# Reshaping a nanobody against a Clostridium phage head completion protein

The site on this Clostridium phage head completion protein poses a mixed chemical problem. Its strands interleave charged side chains, many of them lysines, with hydrophobic ones, so a binder has to cover nonpolar surface while compensating any polar groups it shields from water.

Target sequence: MNYNLNNKIEVWDKVEVENELGEIEHKFAKIKNIWSYVVPTGGTKKDNSAEIKIKVIIRKLSLKEINNSMYFIYNKQRFNIDYHLPRFDNNDFIEVYCTLVVE

Starting nanobody: QVQLVESGGGLVQVGGSLRLSCVVSGSTFSLLSIGWYRQAPGKRREMVADIDFEGDANYAGSVKGRFTISRDNAKKTSYLQMNNVKPEDTGVYYCRLGVEDGYWGQGTQVTVSS

Folding the sequences together gives this model.
């Protein structure tokens, strides 16, 4: 299976940062850049009334762990991760199903 | 706690080169992306380059091919090598940790003379 992973996305996650008082704060931070294939919804949609669904295909080794605090940034737009599945026809890839945050 | 200090700014002739440094004090430098931003008078602060913890870099189109961002995790330092500078590169250059509501340095002035 050939994927043209030509969409560079940012991976953001929650990290712990020590503040001026020595207290631990949790802040979102850019962890890394990864290459992906970004595909609008795999299903039929008539319009974007409430939610825009995006499928993001990445190599498994690009992001060894996907946790529930992670999100992606692509073209300055935030993709919230709903769930992910390995590709059954090629175990080197993960399909990450996302919802675009409209602000 | 977390502090960022830029240095290396100054006056440089068009077509010249300049290297900026950003020293980060505090924890977790090697786990965070570092970005360089600039602000010209009367303009909004804009991203110039960033680099993730593995060394993968992004560049603004206006500087791609001329500027190089790098990092030395042992020294907790990011560098911005500016080559073939142009008058539009004039501005205050800031480094920033890639966290929400981020930590910024004080900035270092770069002035490109024609």

All structures and binding outcomes here are computed predictions, not measurements. Numbering runs sequentially along each chain and follows no antibody scheme. Changes are always to the binder, and the starting design is the first running best.

## L32F, D52Y, F53S

L32 in CDR1 rests on target V15. In CDR2, D52 touches target K32 and hydrogen-bonds to the N33 backbone, while F53 covers target I31 and K32. In this variant, predicted binding is far weaker than in the running best. No reliable pose emerges, so the cause stays open.

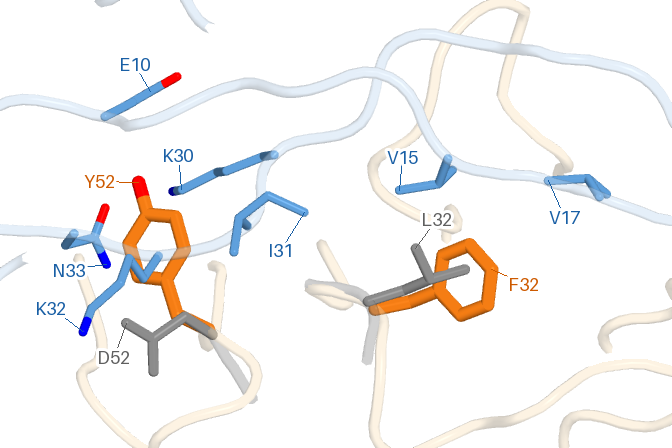
D52Y and L32F laid onto the earlier pose near target V15, K32 and N33, with old side chains gray, new ones orange and target residues blue. The close-ups each come from a single predicted structure, whose polar contacts are dashed; only those that persist from model to model count as bonds in the text.

## S33Q, D50G, D101G

S33 hydrogen-bonds to the backbone of target K30, D50 forms a salt bridge with that lysine, and D101 in CDR3 grazes target K27. Per the model, these changes probably lower affinity sharply. The binder cannot be placed with confidence, though losing the salt bridge is a plausible cost.

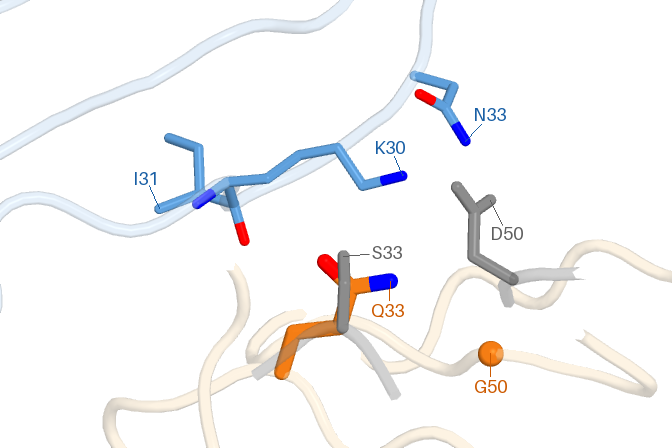
S33Q and D50G beside target K30, I31 and N33.

## N58D, V99W

N58 in CDR2 hydrogen-bonds to target K8, and V99 in CDR3 lies against target A29. Computed binding comes out weaker than for the running best. The pose is uncertain; tryptophan may be too large for the valine's place.

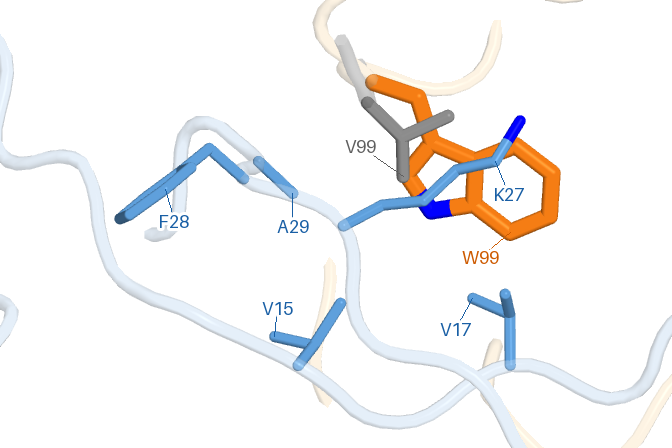
V99W near target K27, F28 and A29.

## D52N, N58L

D52 meets target K32 and N33, and N58 bonds to target K8. Modelled recognition of the target is poorer. No dependable geometry explains this, but the pair removes a negative charge and a hydrogen-bonding group near lysines.

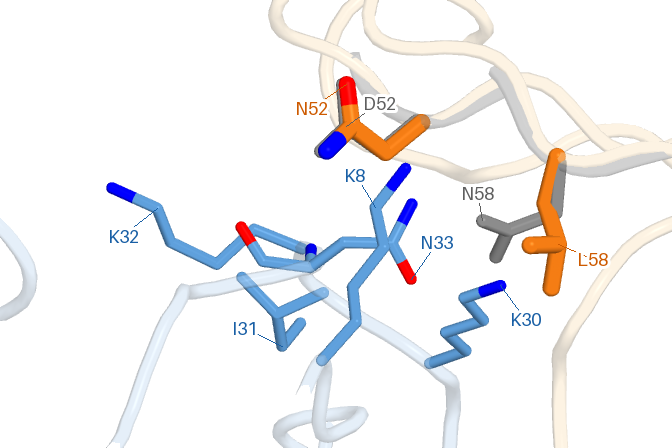
N58L and D52N laid onto the earlier pose near target K8, K32 and N33.

## S33R, D56T

S33 sits against target K30, while D56 in CDR2 pairs with target K8 and contacts N33. The variant likely ranks below the running best in predicted binding. Its placement is unresolved, but adding a positive charge and removing a negative one may suit this lysine-rich surface poorly.

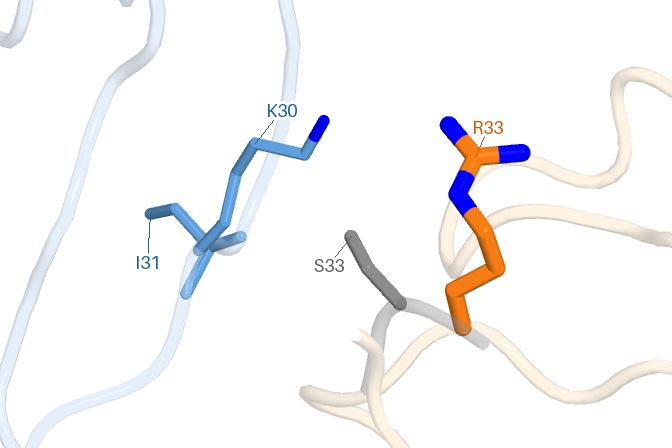
S33R beside target K30 and I31.

## E54D, E100R

E54 in CDR2 forms a salt bridge with target K32, and E100 in CDR3 lies along target F28, backbone bonded to backbone. These changes seem to diminish predicted affinity greatly. Without a trustworthy pose, the shorter acid and the reversed charge both remain suspects.

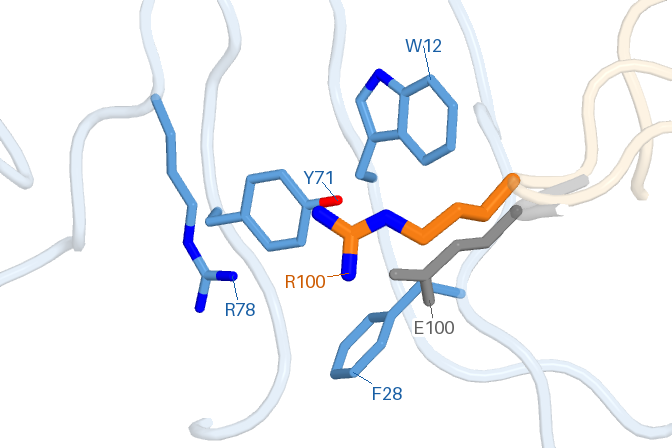
E100R with target W12, F28, Y71 and R78.

## F53W, E54H

F53 leans on target I31 and K32, and E54 pairs with the same lysine. The modelled bond with the target is weaker than in the running best. The prediction settles on no clear pose; added bulk or lost charge could be responsible.

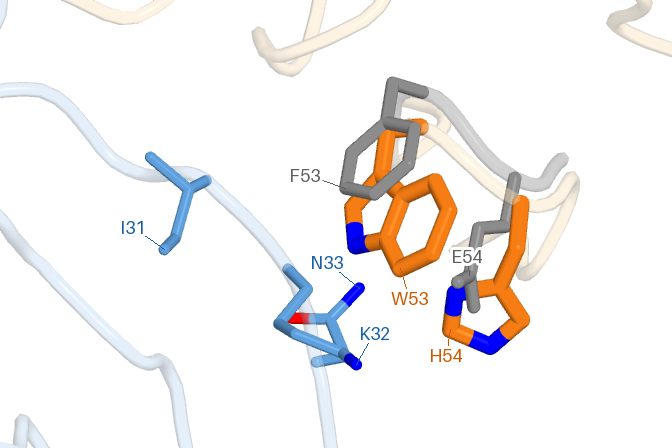
F53W and E54H near target I31, K32 and N33.

## L31I, L32V

In CDR1, L31 only brushes target I31, and L32 rests on target V15. Per the model, the pair probably boosts affinity, and both changes are carried forward.

Binder I31 now reaches target V15, and V32 touches both V15 and A29. In CDR3, E100 gains contact with target K27 and another hydrogen bond to the F28 backbone, while Y103 bonds to K27. The β-branched side chains may fit this hydrophobic patch more closely, letting the neighboring loop settle.

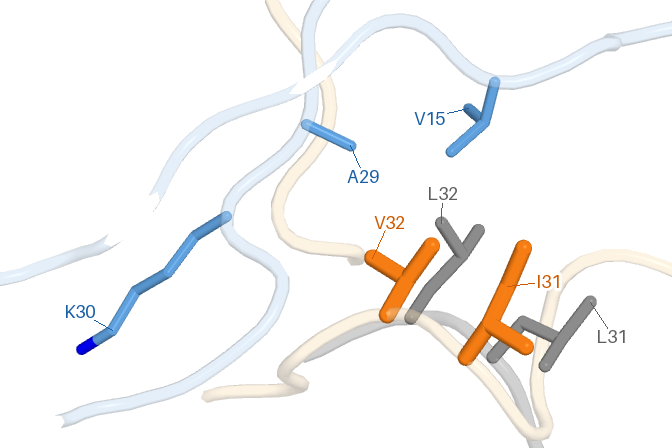
L32V and L31I with target V15, A29 and K30.

## S33A, F53A, G98L

S33 and CDR3's G98 both make backbone hydrogen bonds with target K30, the serine hydroxyl adding another. F53 covers target I31 and K32. Predicted binding comes out stronger, making this variant the running best.

The backbone bonds survive, L98 now lies against K30, and binder N58 gains a bond to target N33. Leucine may help by covering the lysine's hydrocarbon stem, though its effect is not isolated. The hydroxyl and the phenyl ring appear dispensable in this combination.

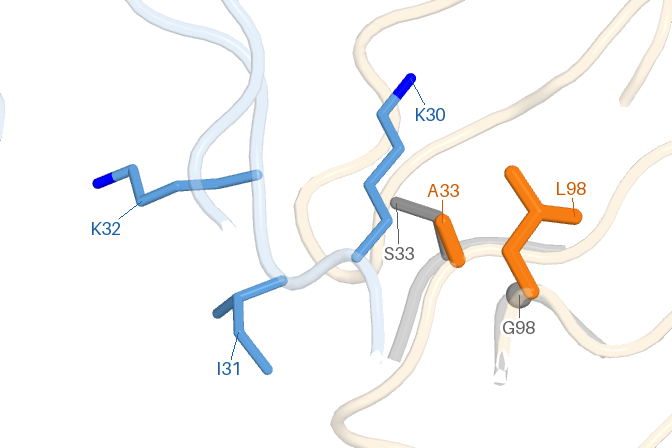
G98L and S33A around target K30, I31 and K32.

## V32A, E54K

V32 contacts target V15 and A29, and E54 pairs with target K32. Predicted recognition is much poorer. A32 hardly reaches the target, K54 puts a positive charge beside K32, and binder D56 loses its bond to target N33. Lost packing and repulsion could both contribute.

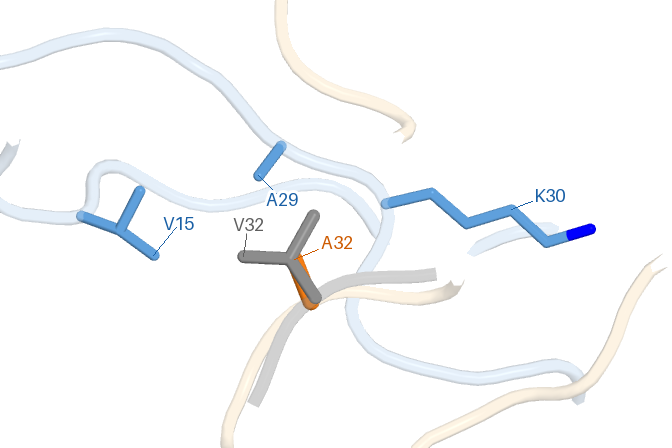
V32A near target V15, A29 and K30.

## T28L, E54K, E100N

T28 in CDR1 skims target E16, E54 pairs with target K32, and E100 holds target F28. The variant likely ranks alongside the running best in predicted binding and is not kept.

L28 reaches target V15 and V17, while binder I31 and V32 leave V15. N100 keeps only the backbone pairing, and K54 lies against K32 despite their like charges. E54K is therefore tolerable in this company, perhaps offset by the new leucine.

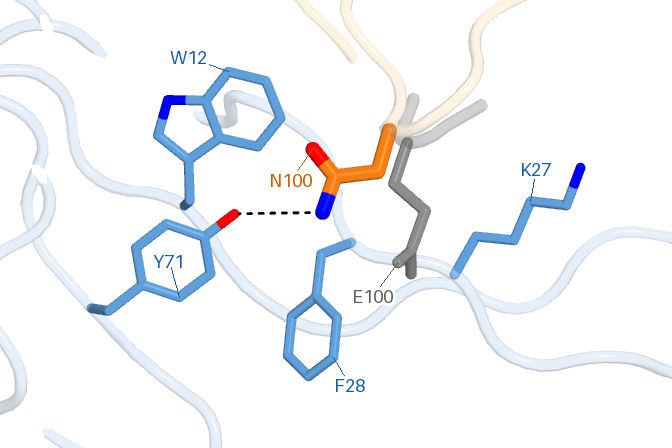
E100N with target W12, K27, F28 and Y71.

## A33L, Y103F

A33 sits against target K30, while Y103 touches target V17 and hydrogen-bonds to K27. The pair seems to diminish computed affinity.

L33 extends to target I31 and K32, but binder D52 and D56 lose their bonds to target N33, and D56 its salt bridge to K8. Leucine may wedge CDR2 away, and F103 also lacks the hydroxyl for K27.

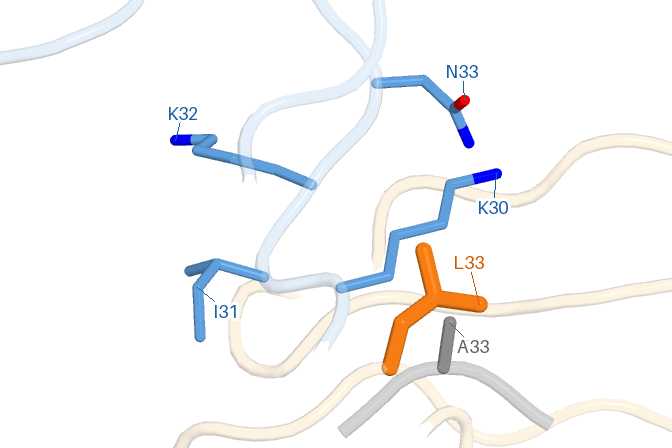
A33L against target K30, I31, K32 and N33.

## T28L, N58F

T28 has only a glancing contact with target E16, and N58 hydrogen-bonds to target K8 and N33. The predicted bond with the target is stronger, and both changes join the running best.

F58 spreads across target K8, I9, N33, I34 and W35, and L28 meets V15. Binder D50 gains a bond to N33 and Y59 one to K8, although D56 and A57 release K8. Broad ring packing may outweigh the lost polar contacts, but the credit cannot be separated from L28.

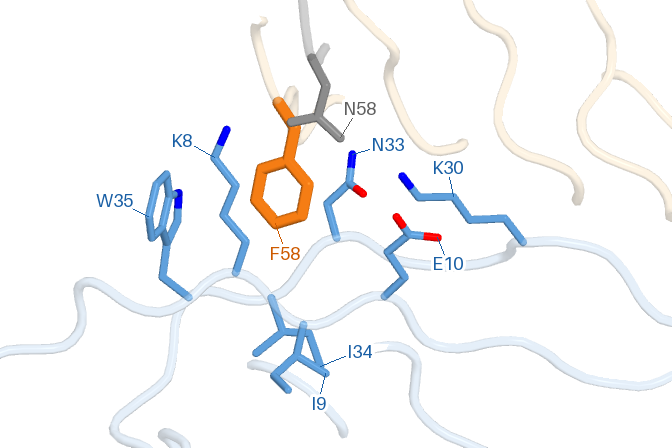
N58F among target K8, I9, N33, I34 and W35.

## F58Y, L98F, E100L

F58 covers the patch around target I34, L98 lies on target K30, and E100 holds target F28. Per the model, these changes probably lower affinity.

Y58 retains only K8, suggesting that its hydroxyl fits the patch poorly. F98 and L100 keep their backbone pairing and packing, but L100 cannot make the glutamate's additional hydrogen bond.

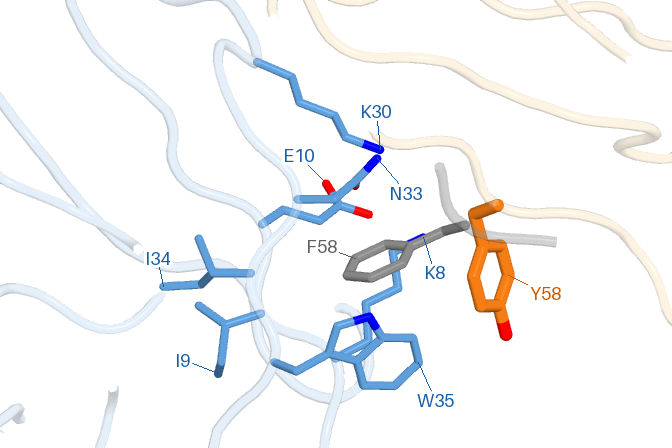
F58Y with target K8, I9, N33, I34 and W35.

## D52P, F58V

D52 touches target K32 and bonds to the N33 backbone, while F58 spans the adjacent patch. Modelled binding comes out weaker than for the running best.

P52 loses that hydrogen bond, V58 reaches only target K8 and N33, and binder E54 loses its salt bridge. Valine seems too short to replace the ring, and proline may distort CDR2.

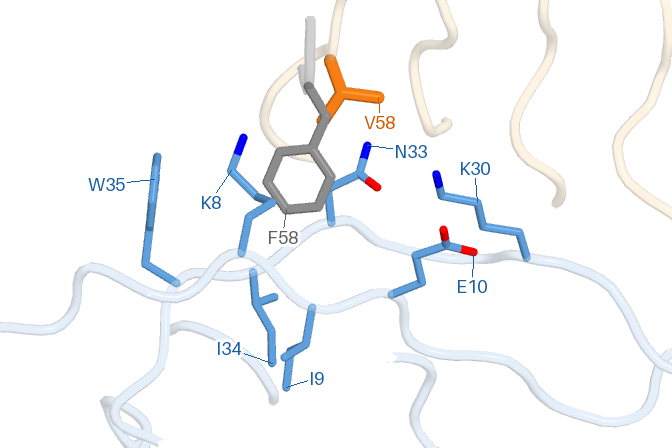
F58V near target K8, I9, N33, I34 and W35.

## D50S, L98F

D50 pairs with the charge of target K30 and bonds to N33, while L98 flanks the same lysine. Computed recognition is far poorer.

S50 makes no steady contact, and binder F58 slips off target N33 and I34. F98 keeps the leucine's contacts, which points toward the missing carboxylate, though both variants containing F98 fall behind.

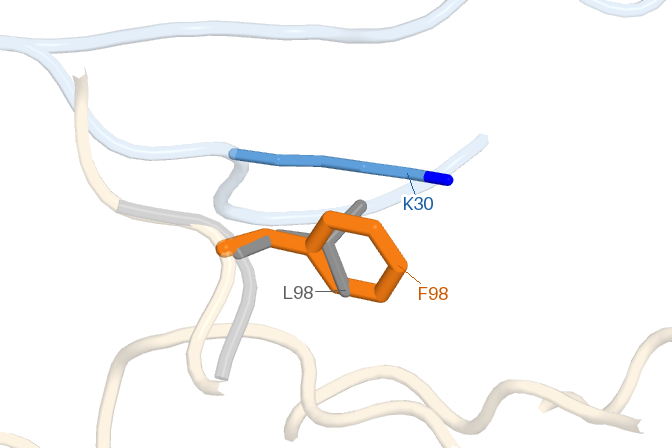
L98F beside target K30.

## I31L, D52Q, Y103F

Binder I31 rests on target V15, D52 meets target K32 and N33, and Y103 by now only grazes target V17 and K27. The variant likely ranks far below the running best in predicted binding.

L31 leaves V15, while F103 settles on V17. Q52 keeps its bond to N33, but binder D56 and Y59 lose their backbone hydrogen bonds. The longer, neutral glutamine may unsettle CDR2, compounding the loss in CDR1.

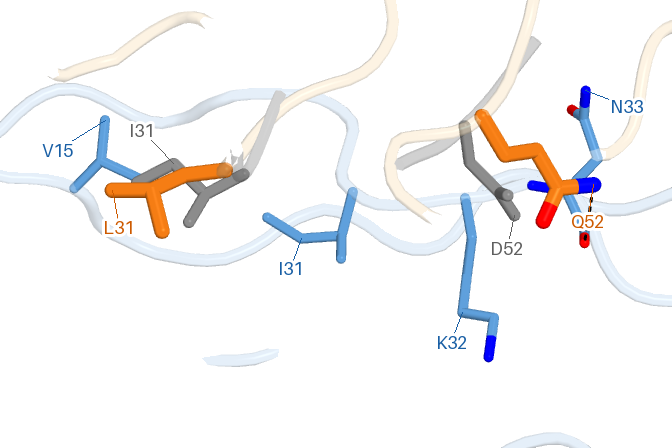
D52Q and I31L with target V15, I31, K32 and N33.

## V32L, L98Q

V32 touches target A29, and L98 lies along target K30. The pair seems to diminish predicted affinity.

Q98 keeps the backbone bond but loses the packing. L32 still meets A29, yet binder L28 and I31 both leave target V15. The larger leucine may displace its neighbors, and glutamine is probably a poorer cover for the lysine stem.

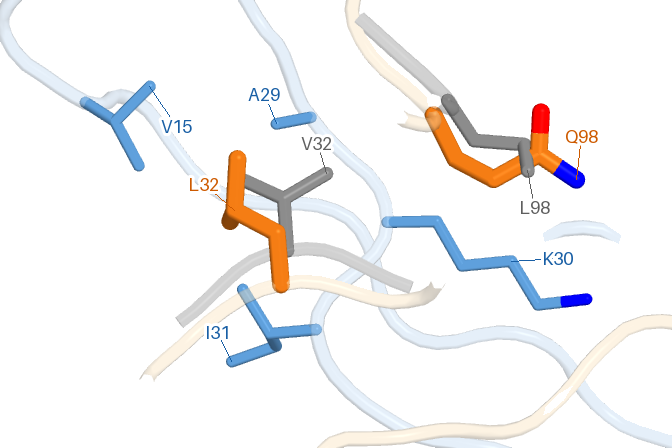
L98Q and V32L near target V15, A29 and K30.

## What this target wants from a binder

The best design overall carries T28L, L31I, L32V, S33A, F53A, N58F and G98L. It is predicted to bind far better than the start, with a confidently modelled interface.

Final sequence: QVQLVESGGGLVQVGGSLRLSCVVSGSLFSIVAIGWYRQAPGKRREMVADIDAEGDAFYAGSVKGRFTISRDNAKKTSYLQMNNVKPEDTGVYYCRLLVEDGYWGQGTQVTVSS

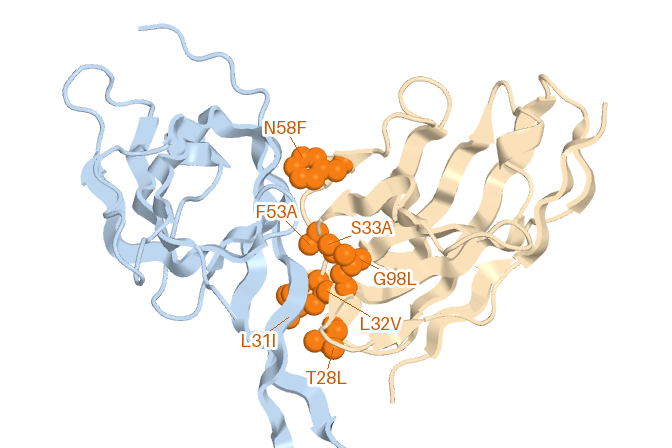
The final complex, with the target pale blue, the binder pale orange and side chains that differ from the start as orange spheres.

The predictions favor a binder that pairs its backbone with the target's strand, through A33 and L98 to target K30 and through E100 to target F28. Around that pairing they favor closely sized hydrophobic side chains: L28 and I31 on target V15, V32 and V99 on A29, alanine at 33, leucine at 98, and phenylalanine at 58 across target K8, I9 and N33 to W35.

They also favor acids in CDR2, with D50 facing target K30 and D52 beside target K32 and N33. Every variant replacing either aspartate falls behind, whereas the E54 salt bridge appears more negotiable.

The predictions disfavor bulky residues at 33, anything tried in place of valine at 32, tyrosine or valine in place of F58, and phenylalanine or glutamine at 98. Because the changes always come in groups, these preferences are inferences. Added packing appears most useful when neighboring loops can still hold the target.